Q: The target is a histidine phosphatase family protein from Pseudomonadota: MKRFFLIRHAQSESNAGIIINQNHLINLTELGIKQAETLSAKLIKILPNPQAVFVSPYIRTAQTAKPYLTKLGRESQLIDALQEFNMLDFQRIERKCLAEIRVMADEFWATDNAHRDSDQTDSFDEFVTRVKTARQAFAQMDDGDYVVFTHGMWIGMLIWQLLHADGQKVHDKRAFAAYELAVRPNNCDVYLLTISDNGEQIGKLHSDDNDKSMIM

The starting nanobody, numbered sequentially like the target, is: QVQLQESGGGLVQPGGSLRLSCAASGRFFMLSRMGWFRQAPGKGREFVASIGSYYPGTDYTDSVKGRFTISRDNAKNTMYLQMNNLKPEDTATYYCARLIKPISFPKPGRDPHWGQGTQVTVSS

A: Everything said here about structures and binding is computed rather than measured.

Q: How does the Leu31Ile variant of the nanobody bind compared with the starting design?

A: It is predicted to bind about as well. In CDR1, Leu31 touches target Ala137 and forms a backbone-to-backbone hydrogen bond with target Asp80. Isoleucine keeps both, adds a backbone bond to target Ala81, and nestles against target Ile79, Ala81, Thr133 and Ala134. The extra contacts bring no clear benefit, so the starting design remains the baseline.

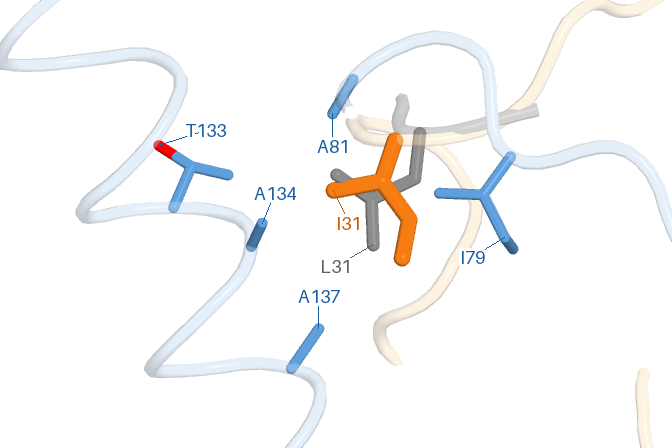
Leu31Ile beside target Ile79, Ala81, Thr133, Ala134 and Ala137, with the old side chain gray, the new one orange and target residues blue. Here and below, any dashes link polar atoms that lie close in one sampled model; some don't hold up in repeat predictions, and the text doesn't count them.

Q: Does combining Tyr55Arg, Pro56Asp, Ser104Arg and Phe105Leu raise binding?

A: It doesn't; it sharply lowers predicted binding. In the baseline, binder Tyr55 meets target Gln83 and Gln120, Pro56 rests on target His24, and Phe105 lies against target Ile59 and Ala62, while Ser104 only grazes the surface. The variant cannot be placed reliably, so no single replacement can be blamed.

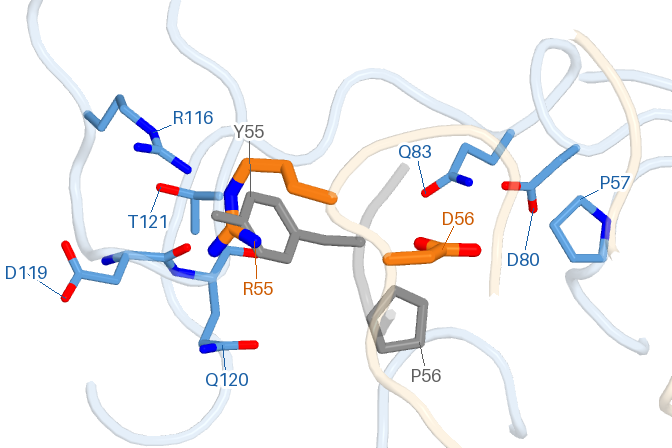
Tyr55Arg and Pro56Asp laid onto the earlier pose, near target Asp80, Gln83, Arg116 and Gln120.

Q: What is the net effect of Tyr55Arg alone?

A: A net gain in predicted binding. This CDR2 residue gives up its backbone hydrogen bond to target Gln83, keeps touching target Gln120, and forms a salt bridge with target Glu126. That charge pairing probably outweighs the repulsion from nearby target Arg116. Arg55 joins the baseline.

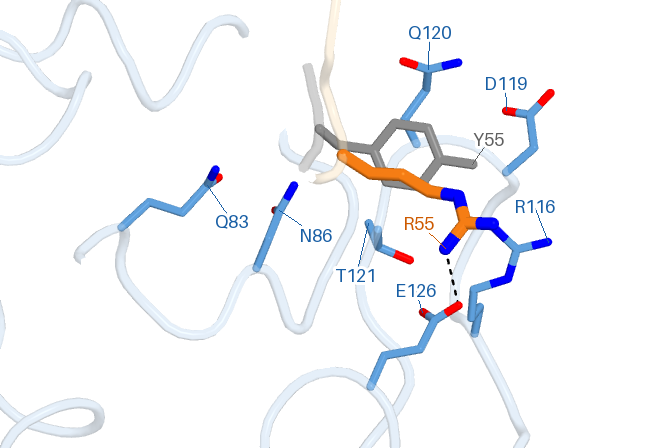
Tyr55Arg among target Gln83, Arg116, Gln120 and Glu126.

Q: Is the variant with Pro56Met, Ile100Phe, Phe105Arg and Arg110Leu an improvement?

A: No, it is predicted to be on par. Binder Met56 gains packing against target Pro57, Asp80 and Gln83, and binder position 100 trades target Glu75 and Ser76 for Gln77 and Leu78. The other replacements make no lasting contact. Meanwhile, binder Arg33 loses its salt bridge to target Asp80, so gains and losses may cancel. The baseline stays.

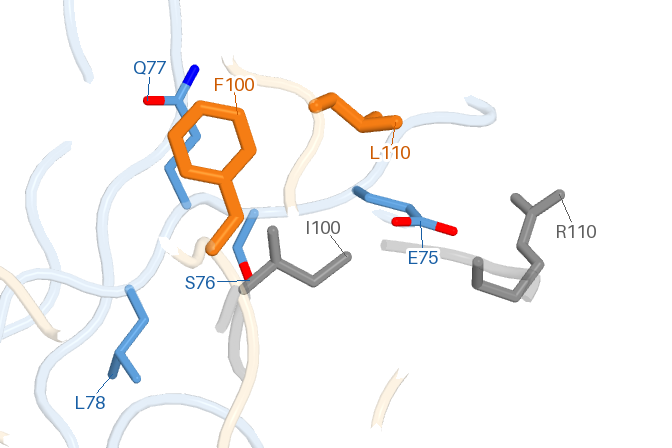
Ile100Phe and Arg110Leu beside target Glu75, Ser76, Gln77 and Leu78.

Q: How does the variant with Leu31Asn, Ser32Leu, Tyr54Trp and Arg55Asp compare with the baseline?

A: It is predicted to bind far more weakly and is dropped. With no dependable pose, any explanation is an inference. Binder Asp55 would put a negative charge near target Glu126, Asn31 would bring a polar group to target Ala137, and Trp54 might crowd the spot where tyrosine fits against target Asp80, Ala81 and Arg130.

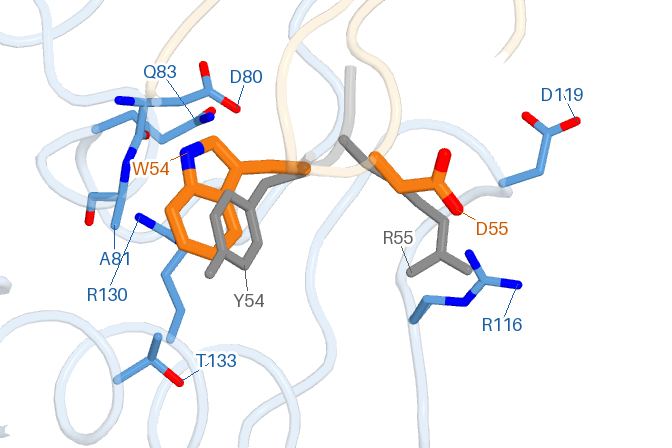
Tyr54Trp and Arg55Asp laid onto the earlier pose, near target Asp80, Ala81, Arg116 and Arg130.

Q: Do Tyr54Phe, Arg55Gly, Ile100Val and Pro102Ala together raise binding?

A: They don't; they lower it in the prediction, and the pose shifts. Binder Gly55 cannot bridge to target Glu126, and Ala102 loses the proline's packing on target Pro57, Tyr58, Ile59 and Ala62. Binder Phe54 keeps target Arg130 but leaves Asp80 and Ala81. A new backbone bond from binder Val100 to target Leu78 apparently cannot compensate, and nothing is kept.

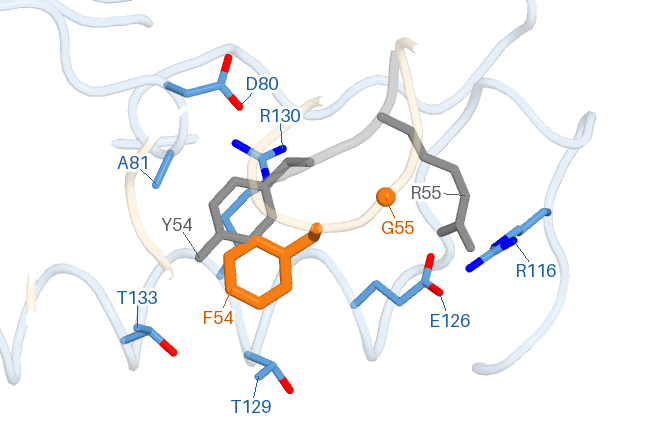
Tyr54Phe and Arg55Gly with target Asp80, Glu126, Arg130 and Thr133.

Q: What is the net effect of Tyr54Phe by itself?

A: A net loss in predicted binding. The residue keeps its backbone bond to target Asp80 and still lies on target Ala81 and Arg130, but exchanges packing on Asp80 for Thr133. Neighboring binder Arg55 also loses touch with target Gln120. The hydroxyl may help seat the ring on this polar patch, though the contacts do not settle why. Tyrosine stays.

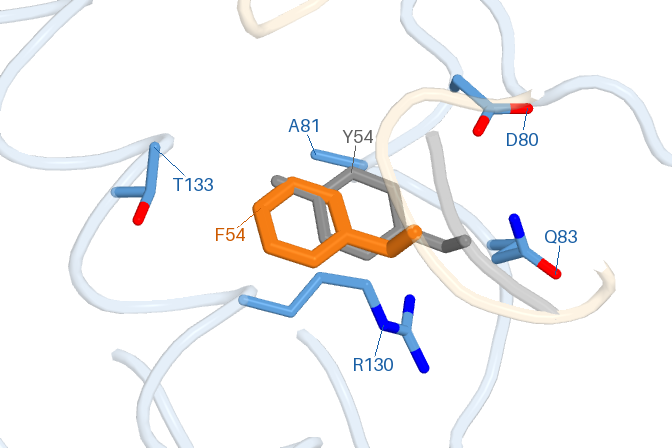
Tyr54Phe beside target Asp80, Ala81, Gln83, Arg130 and Thr133.

Q: Is the step to Phe28Met, Pro56Gly, Ile100Val and Phe105Pro an improvement?

A: No, it is a predicted setback, and the baseline holds. Binder Phe28 spans target Ala137, Gln140 and Met141, whereas methionine reaches only Met141. Binder Val100 bonds to the backbone of target Leu78, while Gly56 and Pro105 find no stable partner. Target Asp80 also loses its salt bridge with binder Arg33 and its hydrogen bond with binder Tyr54. Any of these losses could contribute.

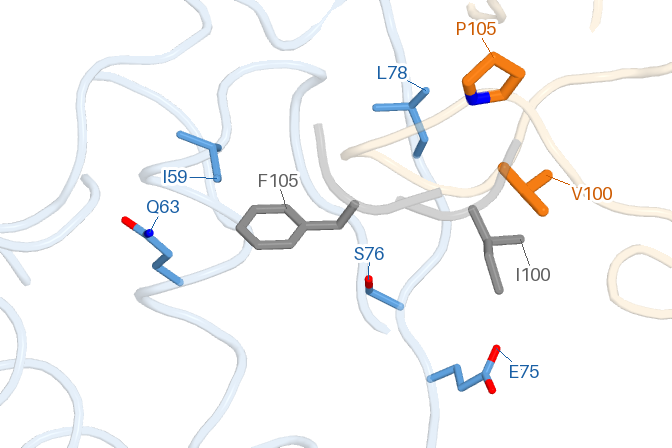
Ile100Val and Phe105Pro with target Ile59, Gln63, Glu75, Ser76 and Leu78.

Q: How does the Ile103Tyr variant bind compared with the baseline?

A: Much as the baseline does, according to the prediction. In CDR3, Ile103 has no consistent contact, while tyrosine leans on target His24 and hydrogen-bonds to it. The new bond may simply repay the cost of displacing water. The replacement is not carried forward.

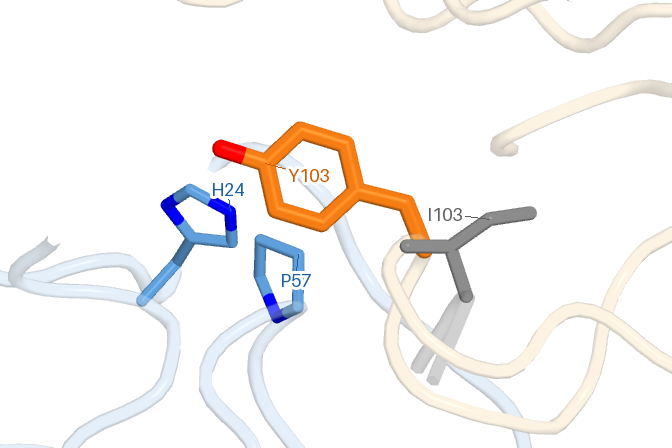
Ile103Tyr near target His24 and Pro57.

Q: Does the set Met30Arg, Arg33Thr, Tyr54Phe and Leu99Ile raise binding?

A: It doesn't; predicted binding falls steeply. Binder Arg33 rests on target Leu78 and forms a salt bridge with target Asp80, but the short, neutral threonine hardly reaches either. Binder position 30 still touches target Thr133, and position 99 still skims target Leu78. The lost bridge is a plausible cause, but Tyr54Phe is already unfavorable alone. The set is discarded.

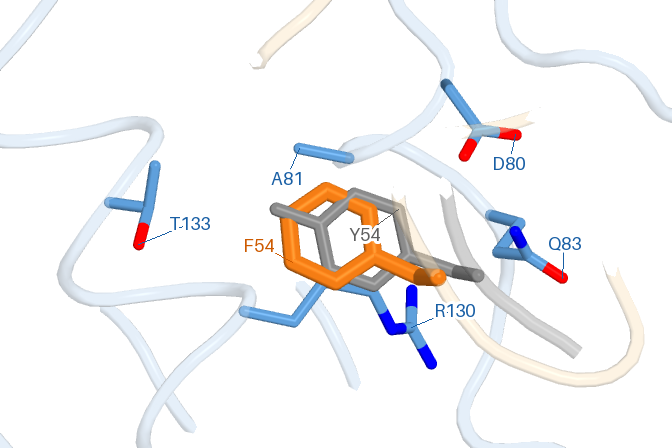
Tyr54Phe with target Asp80, Ala81, Gln83, Arg130 and Thr133.

Q: What is the net effect of Arg33Pro?

A: A large net loss in predicted binding, with no trustworthy placement on the target. Proline cannot supply the salt bridge to target Asp80, and it also constrains the binder's backbone and removes an amide hydrogen. Both charge and loop shape may be involved. Arginine stays.

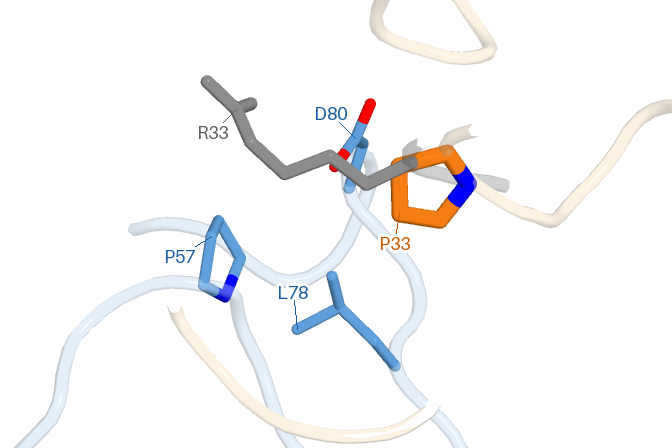
Arg33Pro near target Pro57, Leu78 and Asp80.

Q: Is Gly52Asp an improvement over the baseline?

A: No, it is predicted to be a long way backward. Binder Gly52 sits at the very edge of contact with target Asp80. The variant has no reliable pose, but aspartate would probably add both bulk and a repelling charge beside that carboxylate. The baseline is unchanged.

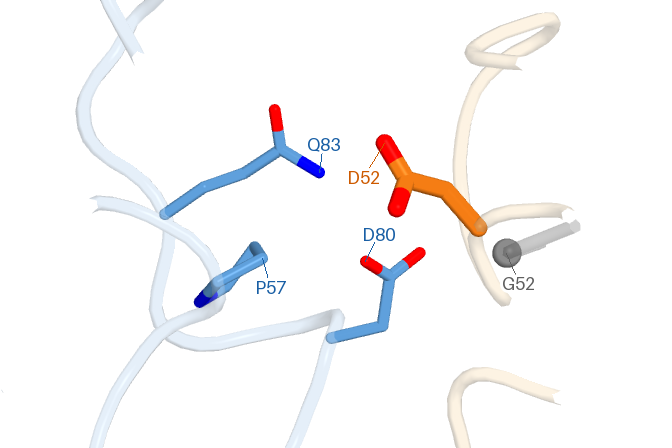
Gly52Asp laid onto the earlier pose, near target Pro57, Asp80 and Gln83.

Q: How does the variant with Leu31Ile, Gly52Thr, Lys101Asn and Phe105Arg compare?

A: It is predicted to bind more tightly than the baseline. Binder Ile31 again fills the patch around target Ile79, Ala81, Thr133, Ala134 and Ala137, and Thr52 now presses against target Asp80. Binder Asn101 gives up the lysine's salt bridge to target Glu75, and position 105 remains without a steady partner.

Leu31Ile alone makes no clear difference in the starting design, so Thr52 is a tempting explanation, but no variant isolates it. All four replacements enter the baseline.

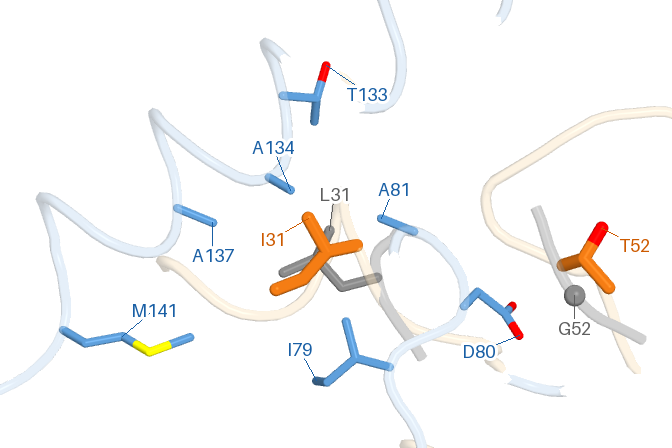
Leu31Ile and Gly52Thr with target Ile79, Asp80, Ala81, Thr133 and Ala137.

Q: Do Ser32Leu, Arg33Glu, Ser53Gly and Tyr54Leu raise binding?

A: They don't; they greatly lower predicted binding, and no convincing pose emerges. In the baseline, binder Arg33, Ser53 and Tyr54 all engage target Asp80, with Ser32 close by, and Tyr54 also hydrogen-bonds to target Gln83. Glutamate would probably turn the attraction to Asp80 into repulsion, though its share cannot be separated out. None is kept.

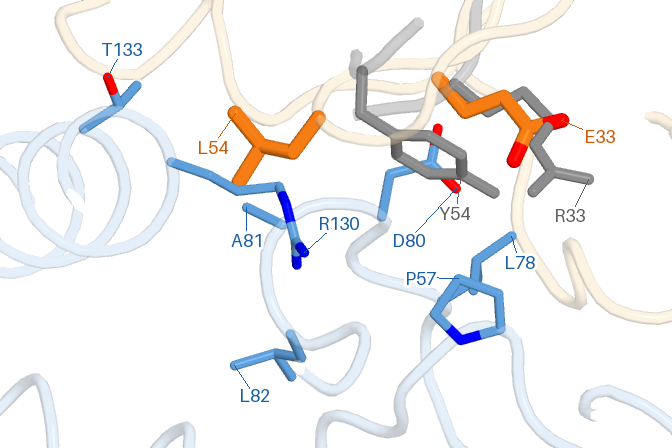
Tyr54Leu and Arg33Glu laid onto the earlier pose, near target Leu78, Asp80, Ala81 and Arg130.

Q: What is the net effect of Thr52His?

A: A large net loss in computed binding. Threonine sits against target Asp80, while histidine only brushes it, and binder Pro102 loses contact with target Val55. A salt bridge appears between binder Arg110 and target Glu75 without rescuing the variant. The ring may fit poorly here, though these modest changes do not explain so large a drop. Threonine stays.

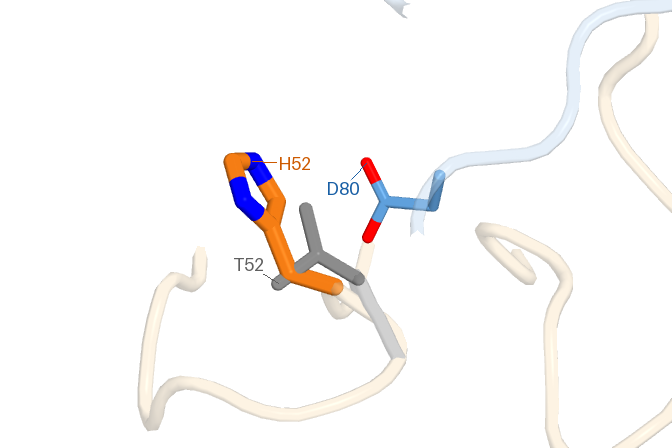
Thr52His beside target Asp80.

Q: Is Arg33Thr on its own an improvement?

A: No, it is a major predicted setback. Threonine still touches target Leu78 but loses the arginine's salt bridge, backbone hydrogen bond and packing with target Asp80. Binder Ser53 gains a hydrogen bond to Asp80, apparently a poor substitute. Together with Arg33Pro, this suggests that arginine's reach and charge matter, and it remains in the baseline.

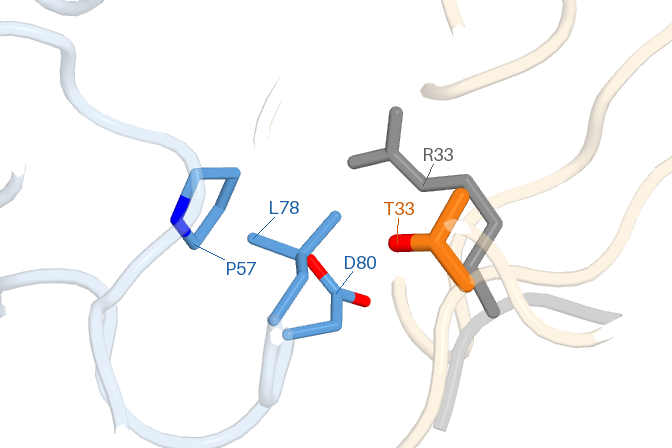
Arg33Thr near target Pro57, Leu78 and Asp80.

Q: How does the variant with Arg27Ile, Arg55Ile, Leu99Trp and Arg110Lys bind?

A: Far more weakly than the baseline, by prediction. Binder Ile27 lies along the target helix from Thr133 to Gln140 but forfeits a salt bridge to target Asp142. Binder Ile55 touches target Gln83, losing the bridge to Glu126 and a hydrogen bond to the backbone of Asp119. Binder Trp99 and Lys110 make no persistent contact. The lost charge pairs are the likeliest cause, and the variant is dropped.

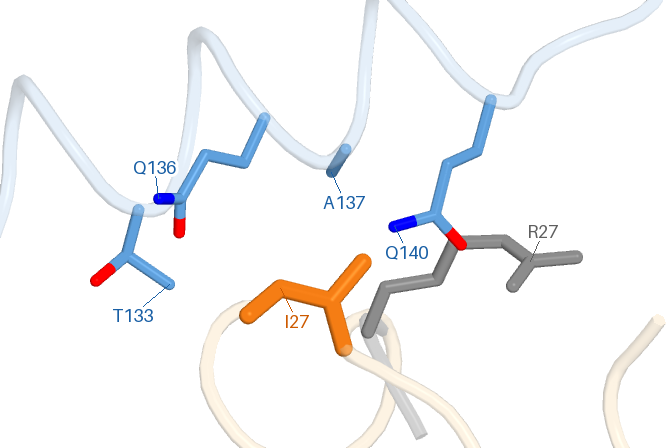
Arg27Ile, with the old binder laid onto the new pose, beside target Thr133, Gln136, Ala137 and Gln140.

Q: Which design is best overall?

A: The one carrying Leu31Ile, Gly52Thr, Tyr55Arg, Lys101Asn and Phe105Arg. It is predicted to bind far better than the start, with moderate confidence in the modelled interface.

Its sequence is: QVQLQESGGGLVQPGGSLRLSCAASGRFFMISRMGWFRQAPGKGREFVASITSYRPGTDYTDSVKGRFTISRDNAKNTMYLQMNNLKPEDTATYYCARLINPISRPKPGRDPHWGQGTQVTVSS

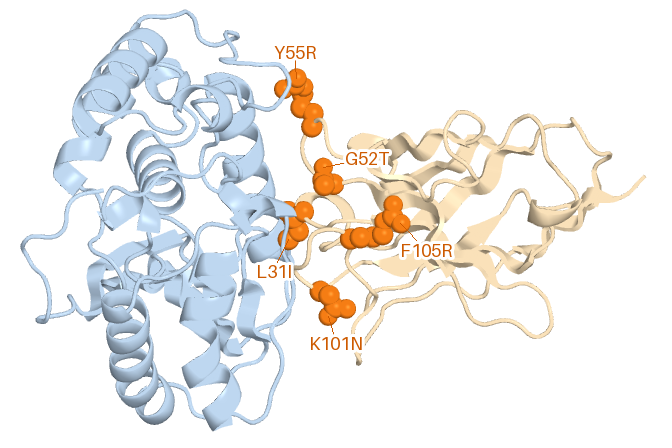
The whole final complex, with the target pale blue, the binder pale orange and side chains that differ from the start as orange spheres.

Q: What does this target want from a binder?

A: The predictions favor surrounding target Asp80 with CDR1 and CDR2. Binder Arg33 supplies the opposite charge, Ile31 and Ser53 supply backbone hydrogen bonds, and compact, neutral Thr52 sits alongside. They prefer tyrosine to phenylalanine at binder position 54, against target Gln83 and Arg130, and arginine at 55, reaching target Glu126.

Around that center, hydrophobic binder Phe28 and Ile31 cover the patch containing target Ile79, Ala137 and Met141, while binder Arg27 pairs with target Asp142. In CDR3, Arg98, Ile100 and Pro102 meet target Gln77 and Leu78, though their individual worth is untested.

The predictions disfavor threonine or proline at binder position 33, aspartate or histidine at 52, and combinations that remove the positive charge at 55. Extra contacts, such as those of binder Tyr103, do not by themselves improve predicted binding.